Mutations in a minibinder designed against Triticum MYB21

The target is the transcription factor MYB21 from Triticum.

Target sequence: MARMMCGRAGEPAVRKGPWTLEEDLILVGYISHHGEGSWDNLARSAGLNRNGKSCRLRWLNYLRPGLRRGSISPEEDMVIRELHSRLGNKWAEIAKHLPGRTDNEVKNYWRTRAKR

Starting binder sequence: PPPPTFIIEIDESGGKIEESDVDGLELLIEAKYYPLNGEATKALEKGAKSFTMELVDTIRPDNALTIKAKVKYDKKKNEITITVVEIL

This is the structural model for those sequences.
Amino acid sequence: MARMMCGRAGEPAVRKGPWTLEEDLILVGYISHHGEGSWDNLARSAGLNRNGKSCRLRWLNYLRPGLRRGSISPEEDMVIRELHSRLGNKWAEIAKHLPGRTDNEVKNYWRTRAKR
Amino acid sequence: PPPPTFIIEIDESGGKIEESDVDGLELLIEAKYYPLNGEATKALEKGAKSFTMELVDTIRPDNALTIKAKVKYDKKKNEITITVVEIL
């Protein structure tokens, strides 16, 4: 708020909070029709009250095809534990061995479930 | 009465928390969760500051974080803001 530049003082706040089904459908529909591109232009052109970074994160981590749903399987857990013992916190490198899982999910899983 | 809107923010000042760490995660509140009990409401109104809680991805339940966060309730907007100060 106070950091807003003078020329941006009247700019409406973008929406914060969980993505709704409607927002997800708009984003998926837009990308299906126009492809991925400039994320800031995408948000404006699709009519989403979200910034480009939020659109990018939502797509990459939740909406793009090929992402797995559900809990980490015992097989996936074994891969994560084995690779972490060798690679450490190289989450992107570990995630390459886990189809459909993002580095962010592997990192969060390790911090919250496996590190214990 | 409608449930409050939850907003998750991060405290970037320490450089240890990134927006991607919490993006898409939601607060799973056992109290189901409204109205808040009197003790929690009193603490929020007095600015009681930090709580340990879990944020979860409802689609991928192992995409989860245990965090320490400050909680504020804005009565006018019916919004609860969770400001993550530490990932535990």

All structures and binding effects here are predictions drawn from modelled interfaces, not measurements.

1. I87D replaces an isoleucine in the binder's last strand that rests against target R111. The variant is dropped, as it is predicted to bind worse. The binder adopts a different pose, and the aspartate holds no lasting contact. Although its charge complements arginine, a nonpolar surface probably suits this spot better.

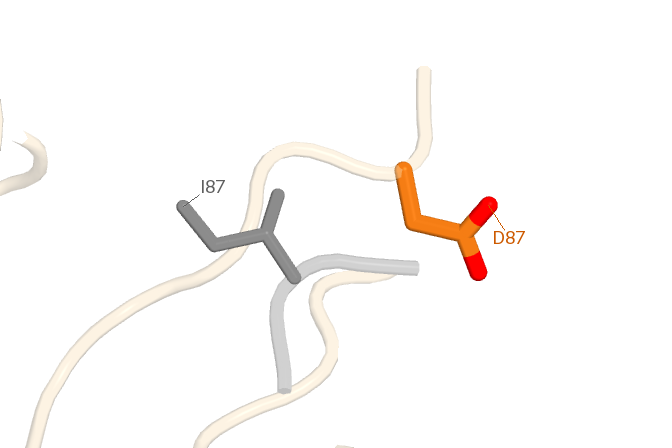
I87D, with the old binder laid onto the new pose and no target residue near enough to draw; close-ups show old side chains in gray, new ones in orange and target residues in blue. Throughout, dashed lines are the polar contacts of just the one model drawn; a bond that most other predictions lack is treated as absent in the text.

2. D62P alters a binder loop aspartate that lies against target S71, I72, Y109 and R113, hydrogen-bonds to the I72 backbone and forms a salt bridge with R113. The variant is predicted to bind far less strongly than the running best. No reliable pose emerges, plausibly because proline supplies neither polar interaction and constrains the loop.

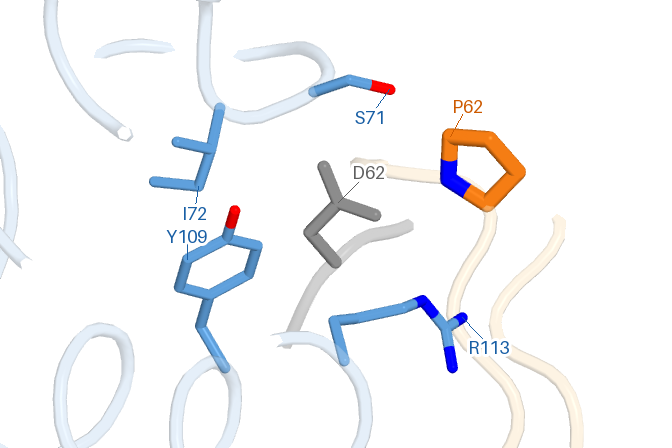
D62P, laid onto the earlier design's pose, with target S71, I72, Y109 and R113.

3. A43K changes a binder helix alanine that has no stable contact with the target. The prediction is a roughly equivalent binder. The lysine also stays clear of the target, which may explain the tolerance. A salt bridge between binder E54 and target R113 disappears at little apparent cost.

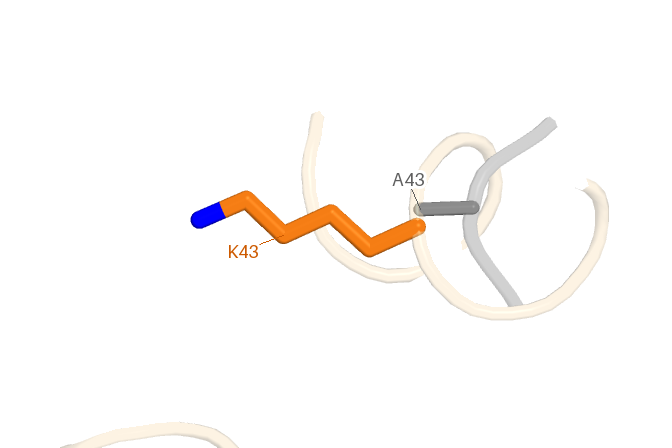
A43K, with no target residue near enough to draw.

4. P61D removes a binder loop proline that sits against target G70 and whose backbone hydrogen-bonds to target R113. The change seems to hurt predicted binding severely. The model cannot place the binder with confidence, suggesting that the ring shapes this loop or that a second acid beside binder D62 is unwelcome.

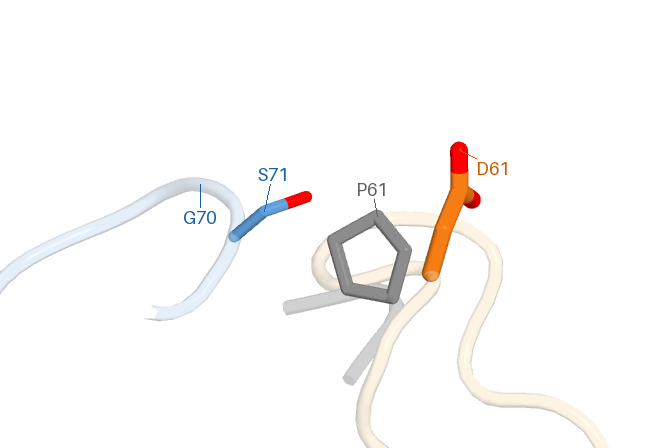
P61D beside target G70 and S71.

5. L25Y replaces a binder helix leucine that only grazes target Y62 and N108. The predicted effect is strongly unfavorable. With no dependable pose, the cause is uncertain, but the ring may be too bulky for the available space.

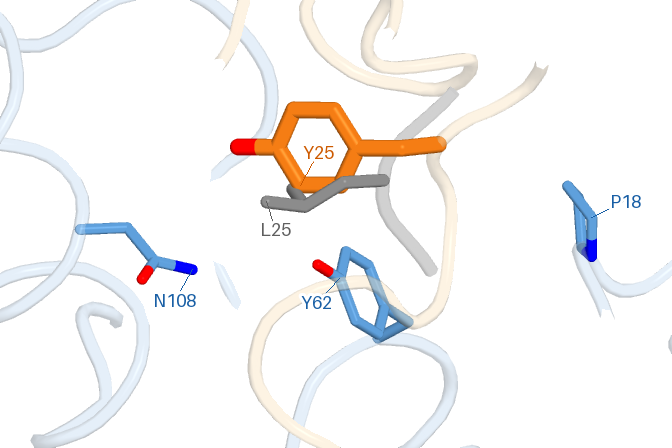
L25Y with target P18, Y62 and N108.

6. L25F puts phenylalanine in place of the same leucine, at the fringe of target Y62 and N108. The computed verdict is greatly reduced binding. Again the pose is unresolved. Since both aromatics fare badly, ring size or shape is a likelier cause than the tyrosine hydroxyl.

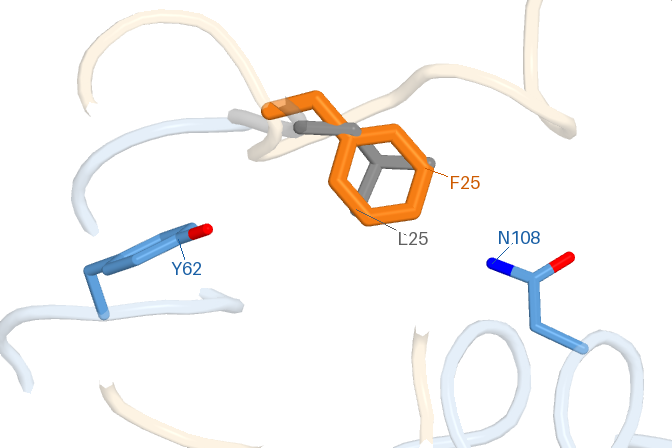
L25F with target Y62 and N108.

7. I87V shortens the binder isoleucine lying against target R111 by one carbon. The variant is kept as the running best, being predicted to bind far better. Valine retains the R111 contact while the pose shifts. Binder E18 and S20 gain a salt bridge and a hydrogen bond, respectively, to target K107, and binder D23 pairs with target K53. Binder E9 loses its salt bridge to target K16, and S20 its backbone bond to target N104. The gain may owe more to this rearrangement than to valine itself.

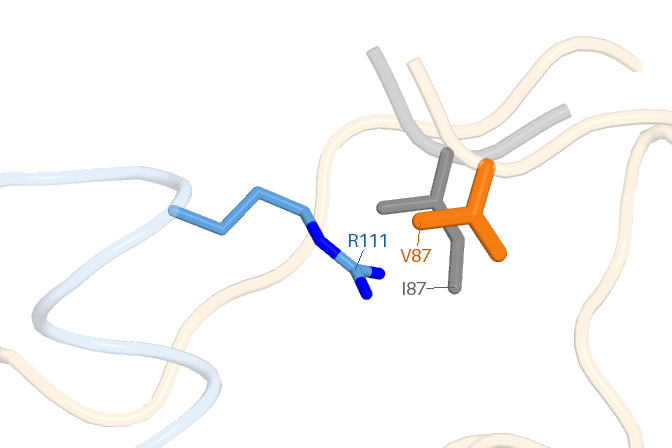
I87V beside target R111.

8. I8V trims an isoleucine in the binder's first strand that, in the current pose, lies against target M5 and shares a backbone hydrogen bond with it. Predicted binding is far weaker than for the running best. Valine keeps neither contact, and the pose shifts. Binder E19 and G24 pick up bonds to target K53 and Y62, but the three interactions gained with I87V vanish. The longer side chain may help hold this particular pose.

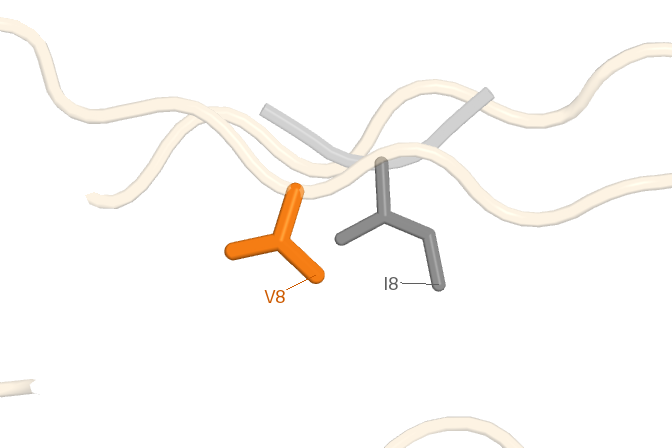
I8V, with the old binder laid onto the new pose and no target residue near enough to draw.

9. E12K reverses the charge of a binder loop glutamate that forms a salt bridge with target R3 and a backbone hydrogen bond with target M1. The result is predicted to be an impaired binder. Lysine holds neither contact, probably because R3 repels it, and binder D23 also loses touch with target L57.

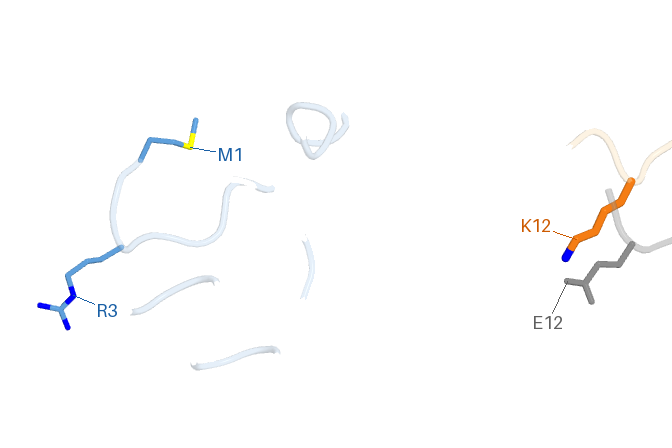
E12K with target M1 and R3.

10. V22A shrinks a binder helix valine that leans on target R3. The change seems to hurt predicted binding. Alanine is apparently too short to reach R3. Binder E18 loses its salt bridge to target K107 and binder Y33 leaves target G17, and new contacts with target W19, N104 and K107 evidently do not compensate.

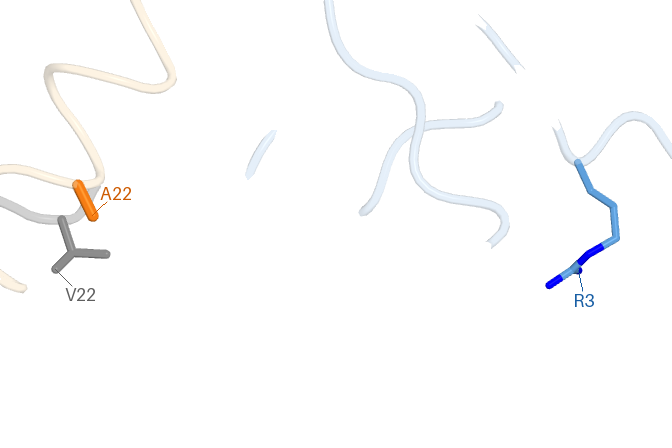
V22A beside target R3.

11. T58V swaps the hydroxyl for a methyl on a binder loop threonine that brushes target Y62. The modelled effect is highly unfavorable. Valine makes no lasting contact and the pose shifts. Binder D23 and E26 lose their salt bridges to target K53, although binder E19 now touches it, and binder S20 loses its bond to target K107. The local contacts do not explain so large an effect, though the loop may need a polar residue here.

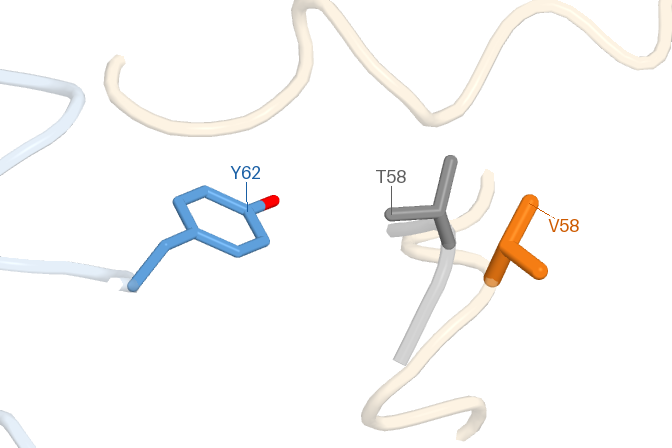
T58V beside target Y62.

12. V87P replaces the binder valine that contacts target R111. The predicted verdict is sharply reduced binding. No trustworthy pose is found. Proline lacks a backbone amide hydrogen and may distort the strand that presents this position.

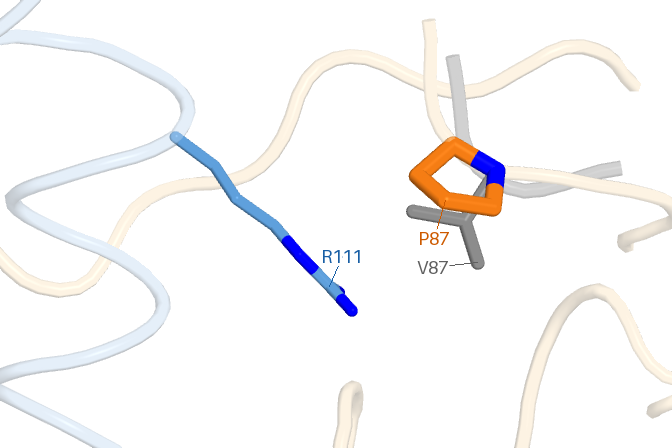
V87P beside target R111.

13. K32N+V87I changes a binder helix lysine with no stable target contact and restores isoleucine in place of the valine against target R111. The variant is predicted to bind better, and both mutations are carried forward. N32 stays off the target, while I87 keeps the R111 contact. Binder R60 now meets target Y62, and the binder N63 backbone bonds to target N108. However, binder D62 approaches the like-charged target E105, binder E54 and P61 lose their bonds to target R113, and P61 leaves target S71. The design now differs from the start only by K32N, so valine is not required at 87. Removing a positive charge may suit this basic target, but no direct contact accounts for the gain.

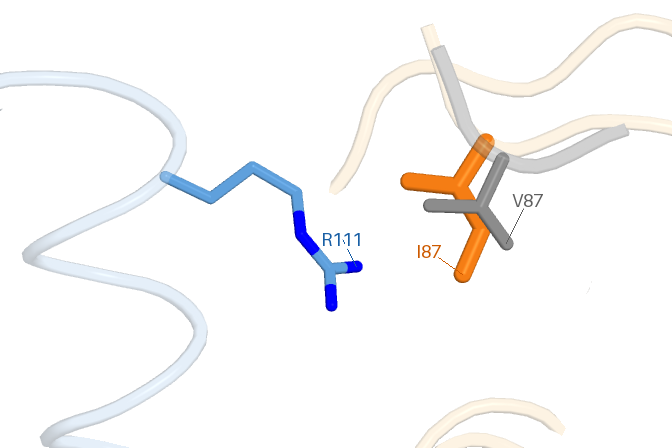
V87I, one of the variant's two mutations, beside target R111.

14. I8V is tested again, on a running best whose I8 only skims target M4 and M5. The variant is predicted to bind about as strongly as the running best. Valine has no stable contact. Read alongside variant 8, this suggests that shortening the side chain is costly only when the pose engages it closely. Isoleucine stays.

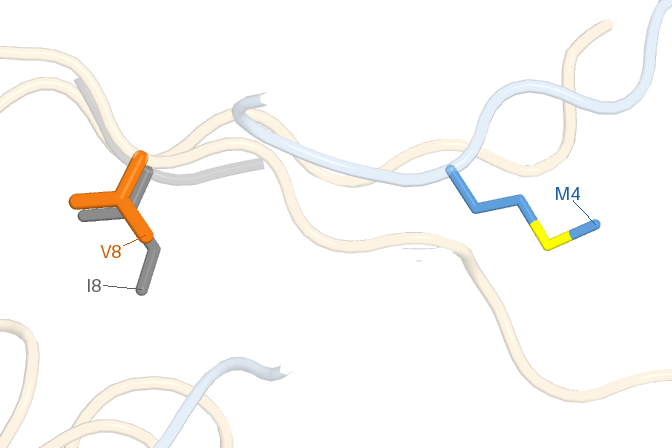
I8V beside target M4.

15. T58E replaces the binder loop threonine, which by now has no lasting target contact. The prediction is an essentially equivalent binder, so the mutation is not kept. The glutamate forms a salt bridge with target R58 and rests on target Y62, and binder N63 gains a hydrogen bond to target N108. Binder R60 loses its contact with Y62, which may offset these gains. The tolerance fits a preference for polarity here, although valine was tested on a different background.

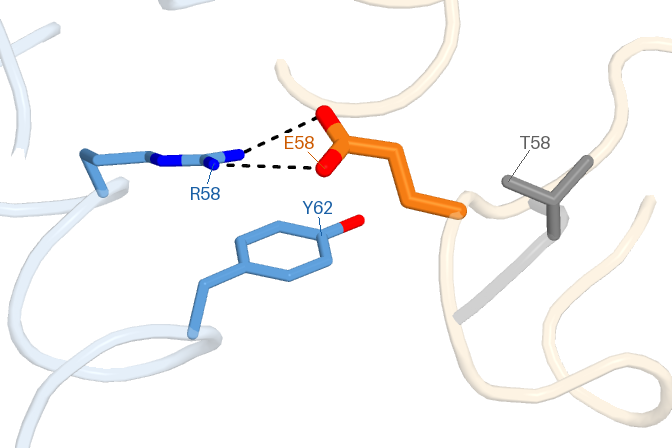
T58E with target R58 and Y62.

16. L27Y enlarges a binder helix leucine that contacts target L57, N61 and Y62. The change seems to help predicted binding and is carried forward. Tyrosine lies against target L57, R58 and N61, where its broad ring probably suits the leucine and the arginine's long side chain. Binder R60 gains a hydrogen bond and close contact with target N61, and the binder S20 backbone bonds to target N104, while binder D57 and R60 release target Y62.

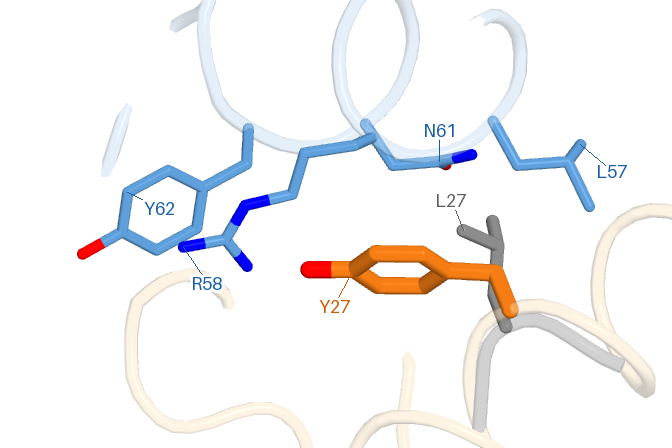
L27Y with target L57, R58, N61 and Y62.

The best design overall is the starting binder with L27Y+K32N. It has a confidently modelled interface and is predicted to bind far better than the start.

Final binder sequence: PPPPTFIIEIDESGGKIEESDVDGLEYLIEANYYPLNGEATKALEKGAKSFTMELVDTIRPDNALTIKAKVKYDKKKNEITITVVEIL

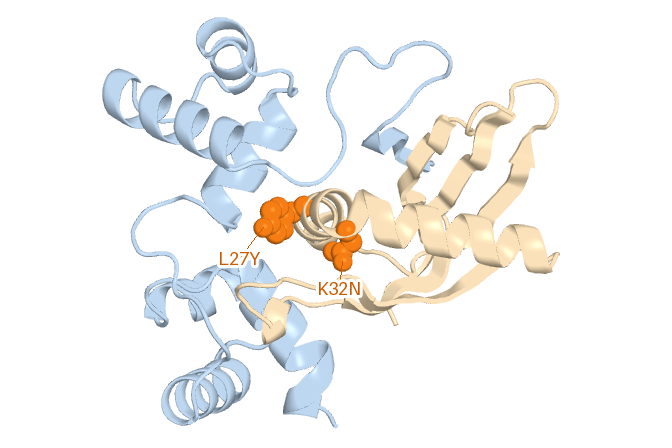
The final complex, with the target in pale blue, the binder in pale orange and side chains that differ from the start as orange spheres.

The predictions favor a binder that meets this target's basic residues with acids. Binder E12 pairs with target R3, E18 with K107, D21 with K107 and R111, D23 with K53 and R56, E26 with K53, E30 with R50, and D62 with R113. Of these, only E12 and D62 were mutated, and both replacements lower predicted binding. Shape appears to matter too. The binder's first strand makes backbone bonds through I8 and I10 to target M5 and R3, and its loop from I59 to N63 fits against target G70, I72, E105, N108 and Y109, with proline favored at binder position 61 and binder R60 pairing with target E105.

Elsewhere on the binder, the predictions favor tyrosine at 27 against target L57, R58 and N61, isoleucine or valine at 87 against target R111, valine at 22, leucine at 25, asparagine at 32 and a polar residue at 58. They disfavor aromatic rings at 25, proline at 62 or 87, aspartate at 61 or 87, lysine at 12, alanine at 22, valine at 58 and, where the side chain engages target M5, a shorter residue at 8.